Mutations in a nanobody designed against a Cytophagales plasmid stabilization system protein

Target, plasmid stabilization system protein from Cytophagales: MQYHFEVKEEAADEISDAFTWYEGQKEGLGVEFVNLLEGYFNRITENPLLYPIGSGEERVAVLKRFPYKVVYGIEKETIVVYAVFHTSRNPEDLER

Starting nanobody (VHH), numbered sequentially along the chain: EVQLVESGGGLVQAGGSLRLSCVASGIISSRSIYAWYRQPPGNERDWVATINPQKVYYADSVKGRFTVSRDNAKNTLYLQMNSLEPEDTATYYCWDFKRLIWGQGTLVTVSS

Folding the sequences together gives this model.
Amino acid sequence: MQYHFEVKEEAADEISDAFTWYEGQKEGLGVEFVNLLEGYFNRITENPLLYPIGSGEERVAVLKRFPYKVVYGIEKETIVVYAVFHTSRNPEDLER
Amino acid sequence: EVQLVESGGGLVQAGGSLRLSCVASGIISSRSIYAWYRQPPGNERDWVATINPQKVYYADSVKGRFTVSRDNAKNTLYLQMNSLEPEDTATYYCWDFKRLIWGQGTLVTVSS
Repeated sequence: MQYHFEVKEEAADEISDAFTWYEGQKEGLGVEFVNLLEGYFNRITENPLLYPIGSGEERVAVLKRFPYKVVYGIEKETIVVYAVFHTSRNPEDLER
Repeated sequence: EVQLVESGGGLVQAGGSLRLSCVASGIISSRSIYAWYRQPPGNERDWVATINPQKVYYADSVKGRFTVSRDNAKNTLYLQMNSLEPEDTATYYCWDFKRLIWGQGTLVTVSS
């Protein structure tokens, strides 16, 4: 079965904010972040069940090299990315 | 079903210019991140430029030569490439962070 892929507006805003923040730290660092993120999105599309369930039916992929995670789920035939946020800023799933 | 279509590539001599287009089957959102990447023959895909709601960011290798713009009425993202060099030879892709798809790409060949 082939899934459609969607990034919620909030998650898209989080990606844009992270990109901008990393570029403010060092030119090119935001590019590294979004390139790595693209790799995770590809892996999720290929194997939506690859990453563990974090809460409820939501799945969590923790990024290497950057302290961010991708929260996504599967709604019918669509993979939905709900959030992309900093792990130390995750009030719900940070260290349990 | 959903696709990004790049066009405008071709053969150009060094010092020349090309304008690439990226047309989405959906909407080019002013609130989303879009990017241009390129893949030189036999090499990894390289970042070229990224556009977000605030501004456009460029790789050092293309700053001052390449310009990204968008036309929301036409659902089109553009890459204006000036002062082309042989090392700009690559297949150029646009990327939409809301959709996990690459287009077919458009080949740019810069001859010396």

All structures and effects on binding described here were predicted by computation, not measured.

1. The binder mutation Y34->M in CDR1 left the ranking essentially unchanged. The nanobody could not be placed reliably on the target with either residue, so no contacts could be compared. The starting design remained the current lead.

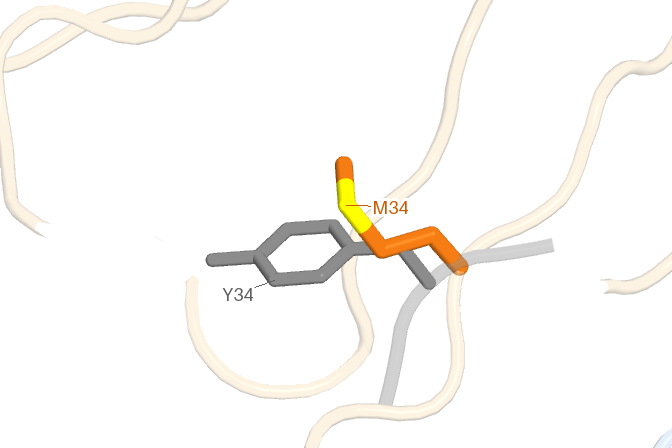
Y34->M, with the old side chain in gray and the new one in orange; target residues, blue in close-ups, are too distant to appear here. Only one of the repeated predictions is pictured each time, with dashes for its possible hydrogen bonds; a bond that most other predictions lack is treated as absent in the text.

2. R31->Y in CDR1 ranked about level with the current lead and was not kept. Exchanging a positive charge for an aromatic ring left the binding mode uncertain.

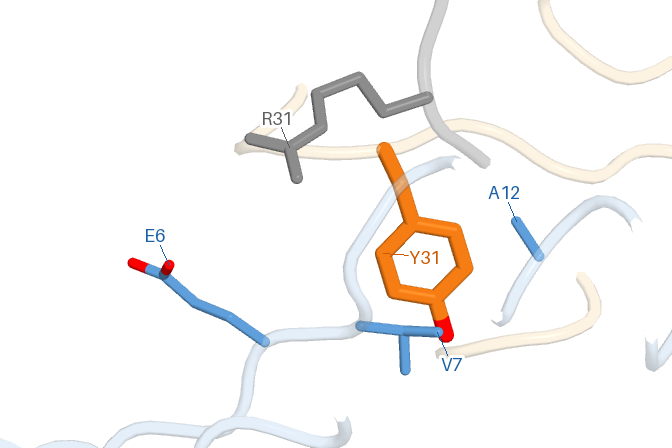
R31->Y beside target E6, V7 and A12, with the old binder superimposed on the new pose.

3. With P53->L in CDR2, the ranking hardly moved. A more flexible hydrophobic residue in place of proline produced no well-defined complex, and the mutation was dropped.

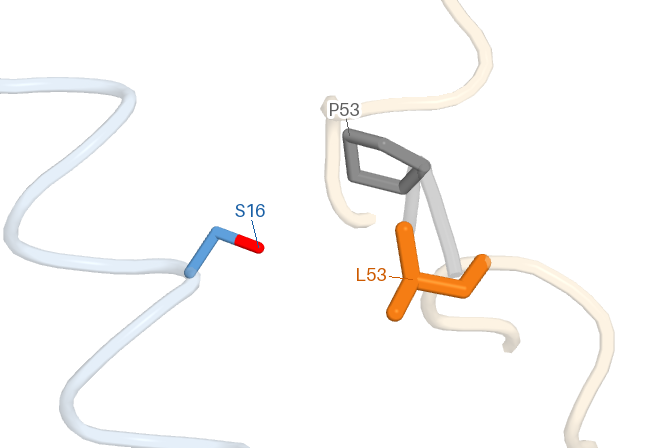
P53->L beside target S16.

4. L100->T in CDR3 made no appreciable difference to predicted binding. The nanobody's position was as uncertain with the small polar side chain as with leucine, and the starting design was retained.

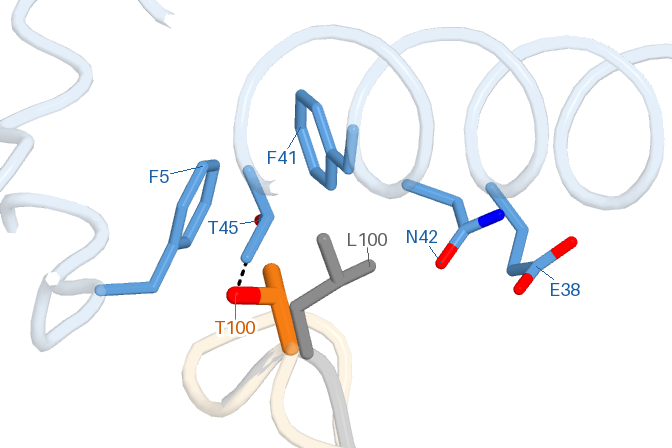
L100->T with target F5, E38, F41, N42 and T45.

5. K98->F in CDR3 improved the modelled interface and was carried forward in the current lead. The nanobody now adopted a defined pose, in which F98 lay against target strand residue V7 and helix residues A12 and I15. This nonpolar patch probably suited a phenyl ring better than lysine, whose charge is costly to bury.

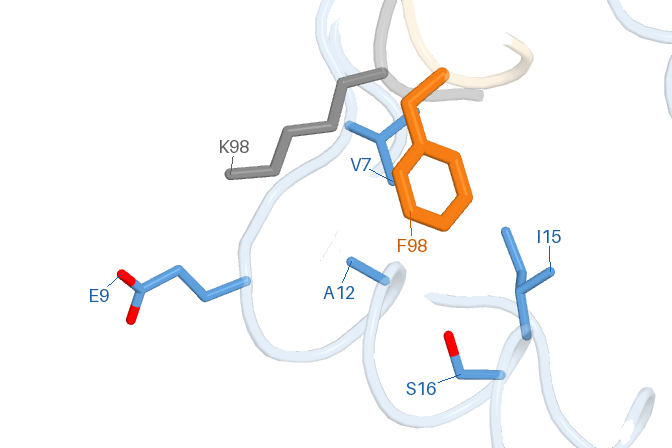
K98->F with target V7, E9, A12, I15 and S16.

6. Predicted affinity rose sharply with I33->F + P53->R, and the double mutant became the current lead. In CDR1, I33 had only grazed target I15, S16, F19 and V34, whereas F33 packed against F19 and V34. In CDR2, R53 preserved proline's contact with target S16, formed salt bridges with target D13 and D17, and hydrogen-bonded to the D13 backbone. Binder N52 gained packing and hydrogen bonds with target S16, while binder Q54 lost its hydrogen bond to target T20. Closer nonpolar packing and complementary charge were both plausible contributors, but neither mutation was tried alone.

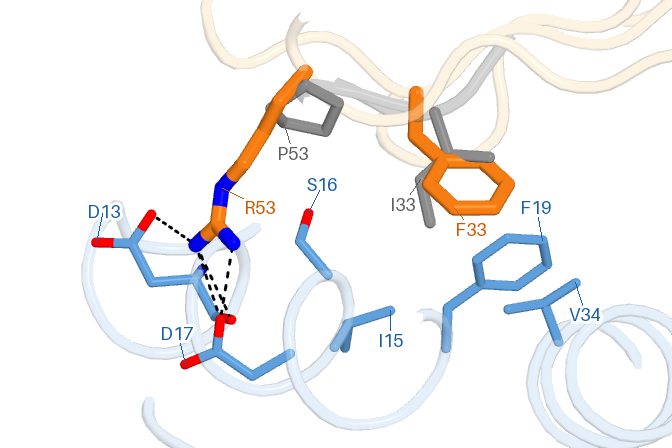
I33->F + P53->R with target D13, I15, S16, D17, F19 and V34.

7. N52->E + F97->Y ranked far worse than the current lead and was discarded. In CDR2, E52 still hydrogen-bonded to target S16 and T20 but lost the bond to the S16 backbone. In CDR3, F97 had contacted target I15, V34, L37, E38 and F41, of which Y97 retained only V34. Binder F33 gained contact with target I15, but packing was lost between binder R53 and target S16 and between binder W95 and target V34. This trial alone could not separate the effect of the added charge from that of the added hydroxyl.

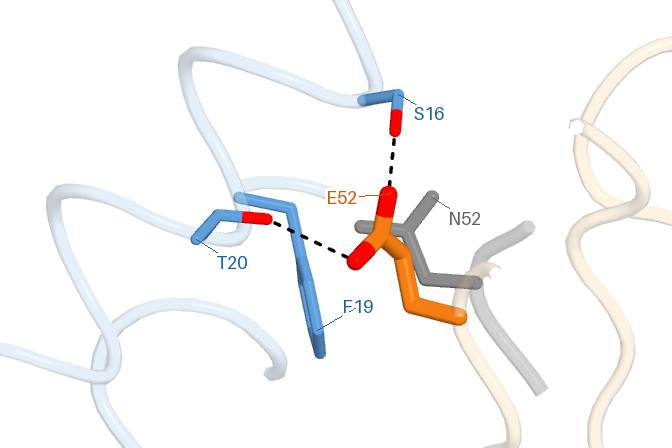
N52->E with target S16, F19 and T20.

8. F98->P was predicted to diminish binding greatly and was not kept. Proline touched target V7 and F41 but gave up the contacts that phenylalanine had made with target A12 and I15. Its compact ring probably could not span the patch, and it may also have constrained the CDR3 backbone.

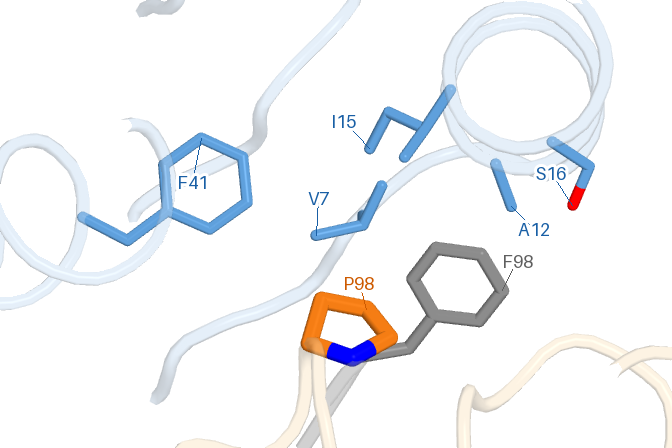
F98->P with target V7, A12, I15, S16 and F41.

9. Predicted affinity held steady after Y58->W in CDR2, and the current lead was unchanged. Tyrosine had made no consistent contact, and tryptophan merely brushed target loop residue E27. The position appeared too peripheral for a larger ring to matter.

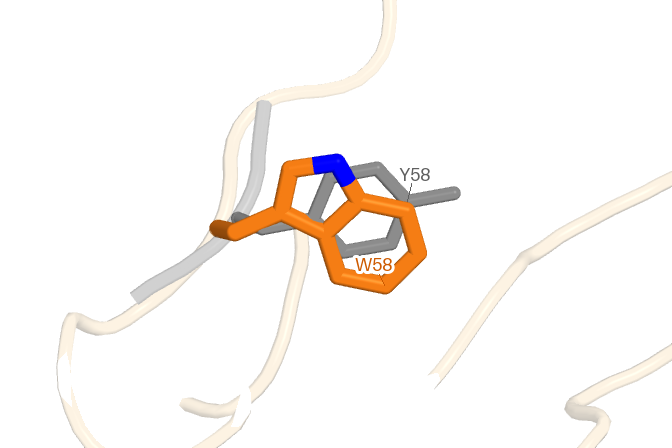
Y58->W, with no target residue near enough to be shown.

10. With F98->Y, the modelled interface deteriorated markedly, so phenylalanine was retained. Tyrosine kept the packing against target V7, A12 and I15 and added a hydrogen bond to the A12 backbone, so the contacts alone did not explain the result. One possibility was that the new bond failed to repay the cost of removing water from a hydroxyl in a snug, nonpolar site.

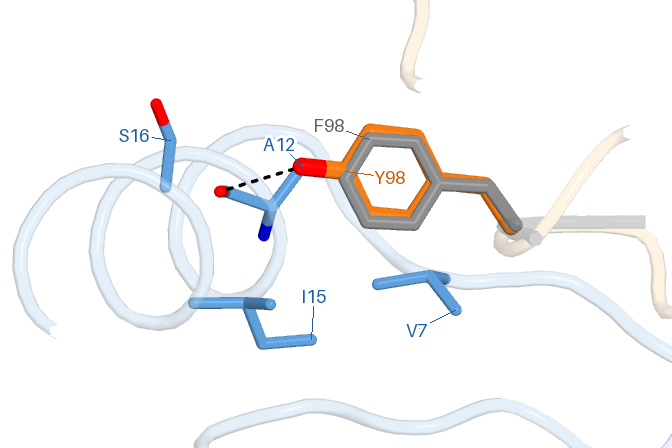
F98->Y with target V7, A12, I15 and S16.

11. F33->Q caused a large fall in predicted affinity and was rejected. Glutamine stayed against target F19 but no longer reached target V34. Its polar amide was probably a poor match for the hydrophobic surface formed by those residues.

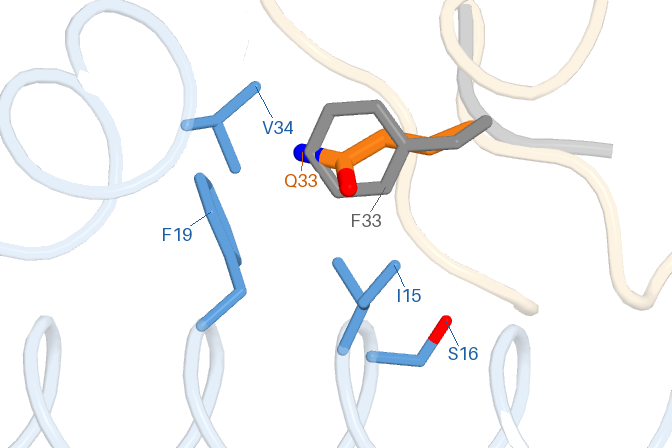
F33->Q with target I15, S16, F19 and V34.

12. R31->H + R53->N ranked about the same as the current lead and was not adopted. Binder R31 had formed salt bridges with target E9 and D13; H31 kept the packing against E9 and hydrogen-bonded to D13. Binder N53 lost the salt bridges to target D13 and D17 and only skimmed D13 and S16. Binder N52 also lost its contacts with target S16, while new hydrogen bonds linked binder Y57 to target T20 and the backbone of binder D60 to target E27. These gains may have offset the losses, or the salt bridges may have contributed little, as is common for charge pairs exposed to water.

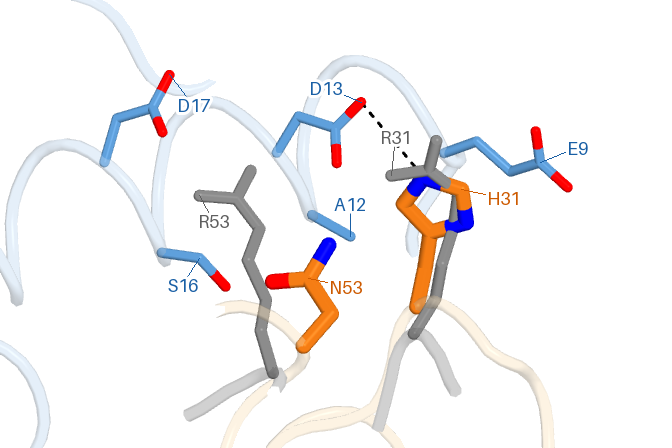
R31->H + R53->N with target E9, A12, D13, S16 and D17.

13. F98->W ranked worse and was set aside. Tryptophan contacted target V7, A12 and I15 just as phenylalanine had, so no lost contact accounted for the decline. The bulkier indole may have fitted less comfortably, although the penalty was smaller than with proline or tyrosine.

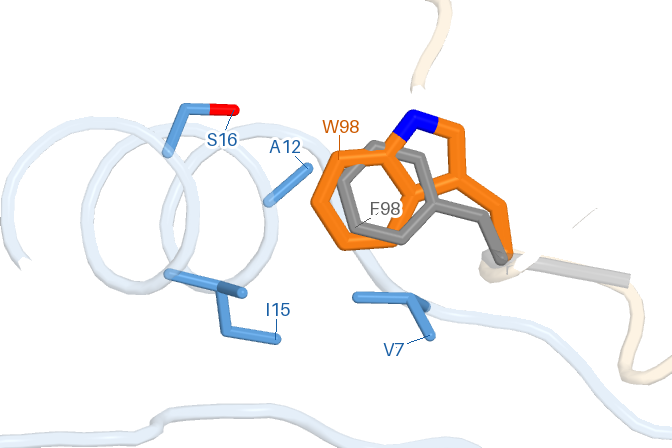
F98->W with target V7, A12, I15 and S16.

14. After F33->L + Y57->W, predicted affinity fell steeply, and neither mutation was kept. Binder L33 held on to target V34 but lost target F19. In CDR2, W57 added target T20 to the contacts that tyrosine had made with F19 and E23, while binder N52 lost its packing and hydrogen bonds with target S16. The larger ring might have disturbed the seating of CDR2, but the pair alone did not show which mutation was responsible.

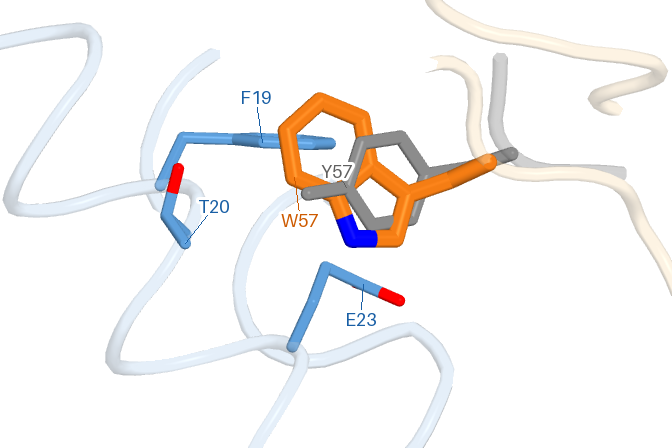
Y57->W with target F19, T20 and E23.

15. F33->L alone had little effect on predicted binding, and the current lead kept F33. Leucine here packed against target F19 but not V34. Glutamine had shown the same contact pattern and fared far worse, which suggested that hydrophobic character mattered more than an aromatic ring. The result also pointed to Y57->W, by itself or in combination with leucine, as the source of the decline in trial 14.

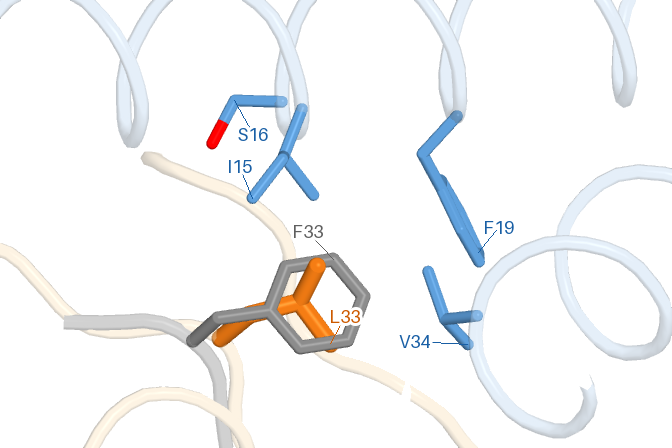
F33->L with target I15, S16, F19 and V34.

16. F97->Y alone made the modelled interface deteriorate severely and was discarded. As in trial 7, tyrosine kept target V34 but lost I15, L37, E38 and F41, and binder R53 and W95 lost their packing against target S16 and V34, respectively. The hydroxyl probably kept the ring from settling into this largely nonpolar site. The mutation was sufficient to explain the outcome of trial 7, leaving the effect of N52->E unresolved.

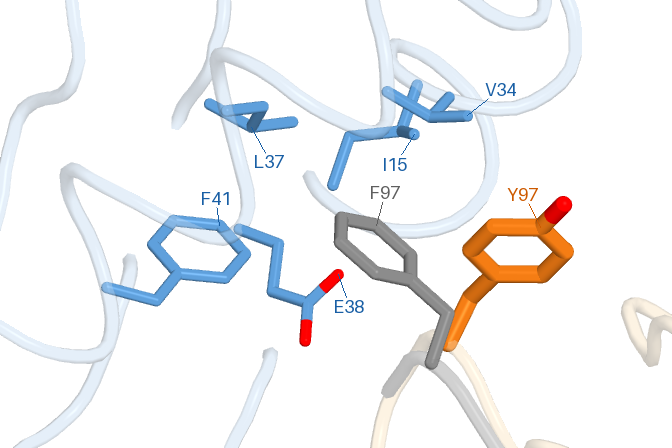
F97->Y with target I15, V34, L37, E38 and F41.

17. Y57->H + F98->G was predicted to diminish binding substantially and was not carried forward. Binder H57 kept target F19 and exchanged E23 for T20. Lacking a side chain, binder G98 made only glancing contact with target F5, E6 and V7. Binder N52 lost its hydrogen bond to the target S16 backbone and its contact with target F19, and binder R53 no longer packed against S16. Uncovering the patch beneath F98 was a likely cause, although a contribution from H57 could not be excluded.

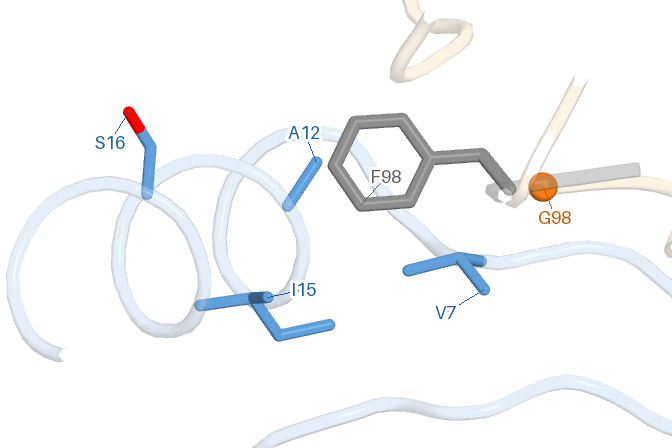
F98->G with target V7, A12, I15 and S16.

18. F98->N ranked far worse, leaving the current lead in place. Asparagine scarcely reached target V7 and A12 and lost I15, and the nanobody shifted on the target. Binder W47 and Y57 gained contacts with target F19 and T20, respectively, but binder F33 lost target V34, and binder N52 lost target F19 and its bond to the S16 backbone. A small polar residue apparently could not anchor CDR3 as phenylalanine had.

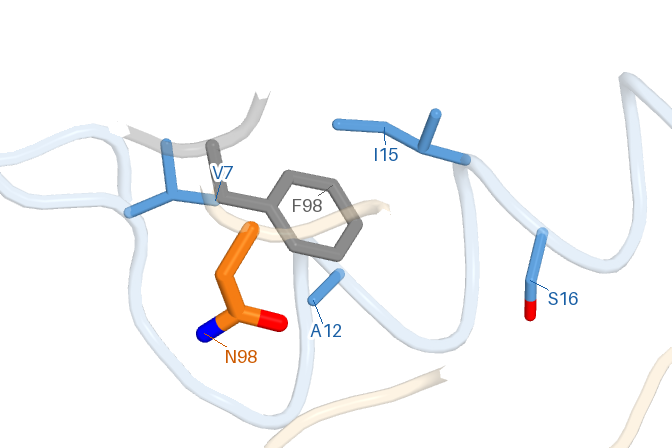
F98->N with target V7, A12, I15 and S16.

19. F97->L was predicted to boost binding and was incorporated into the current lead. Leucine retained target V34, E38 and F41 while giving up I15 and L37. Elsewhere, binder R31 gained packing against target A12, and binder L100 against target N42. The reduced contacts at position 97 did not themselves explain the gain; a smaller side chain that was still nonpolar may have let the surrounding loops sit closer.

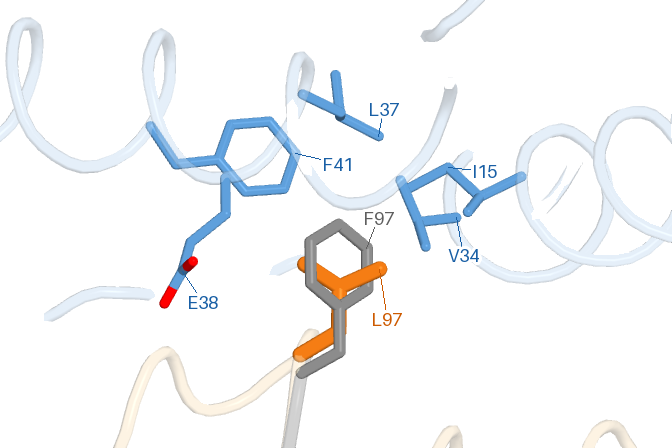
F97->L with target I15, V34, L37, E38 and F41.

The best design overall carried I33->F + P53->R + F97->L + K98->F. It ranked far better than the starting nanobody, and its interface was modelled with confidence.

Final sequence: EVQLVESGGGLVQAGGSLRLSCVASGIISSRSFYAWYRQPPGNERDWVATINRQKVYYADSVKGRFTVSRDNAKNTLYLQMNSLEPEDTATYYCWDLFRLIWGQGTLVTVSS

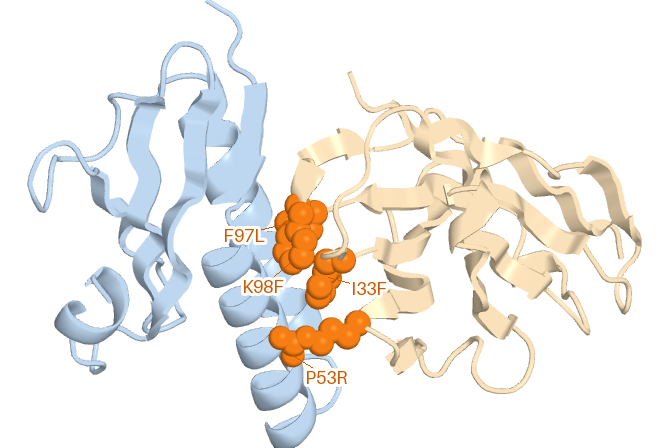
The final complex, with the target in pale blue, the binder in pale orange and the side chains that differ from the start as orange spheres.

The predictions favored a binder that covered this target's hydrophobic surface with nonpolar side chains of suitable size. Binder position 98, against target V7, A12 and I15, preferred phenylalanine to every alternative tried. Position 97, against target V34, E38 and F41, did best with leucine, followed by phenylalanine. Position 33, beside target F19 and V34, accepted either phenylalanine or leucine.

Around this core, binder Y57 packed against target F19 and E23, binder N52 hydrogen-bonded to target S16 and T20, and binder W95 and W102, which were never varied, hydrogen-bonded to target E38. Binder R31 and R53 paired with the acidic stretch of target E9, D13 and D17, although histidine and asparagine together served about as well. In the binder, the predictions disfavored a tyrosine hydroxyl at 97 or 98, a polar amide at 33 or 98, proline or tryptophan at 98 and, less certainly, glycine at 98 or tryptophan at 57. At the core positions, they favored a close nonpolar fit over extra bulk or an added hydrogen bond.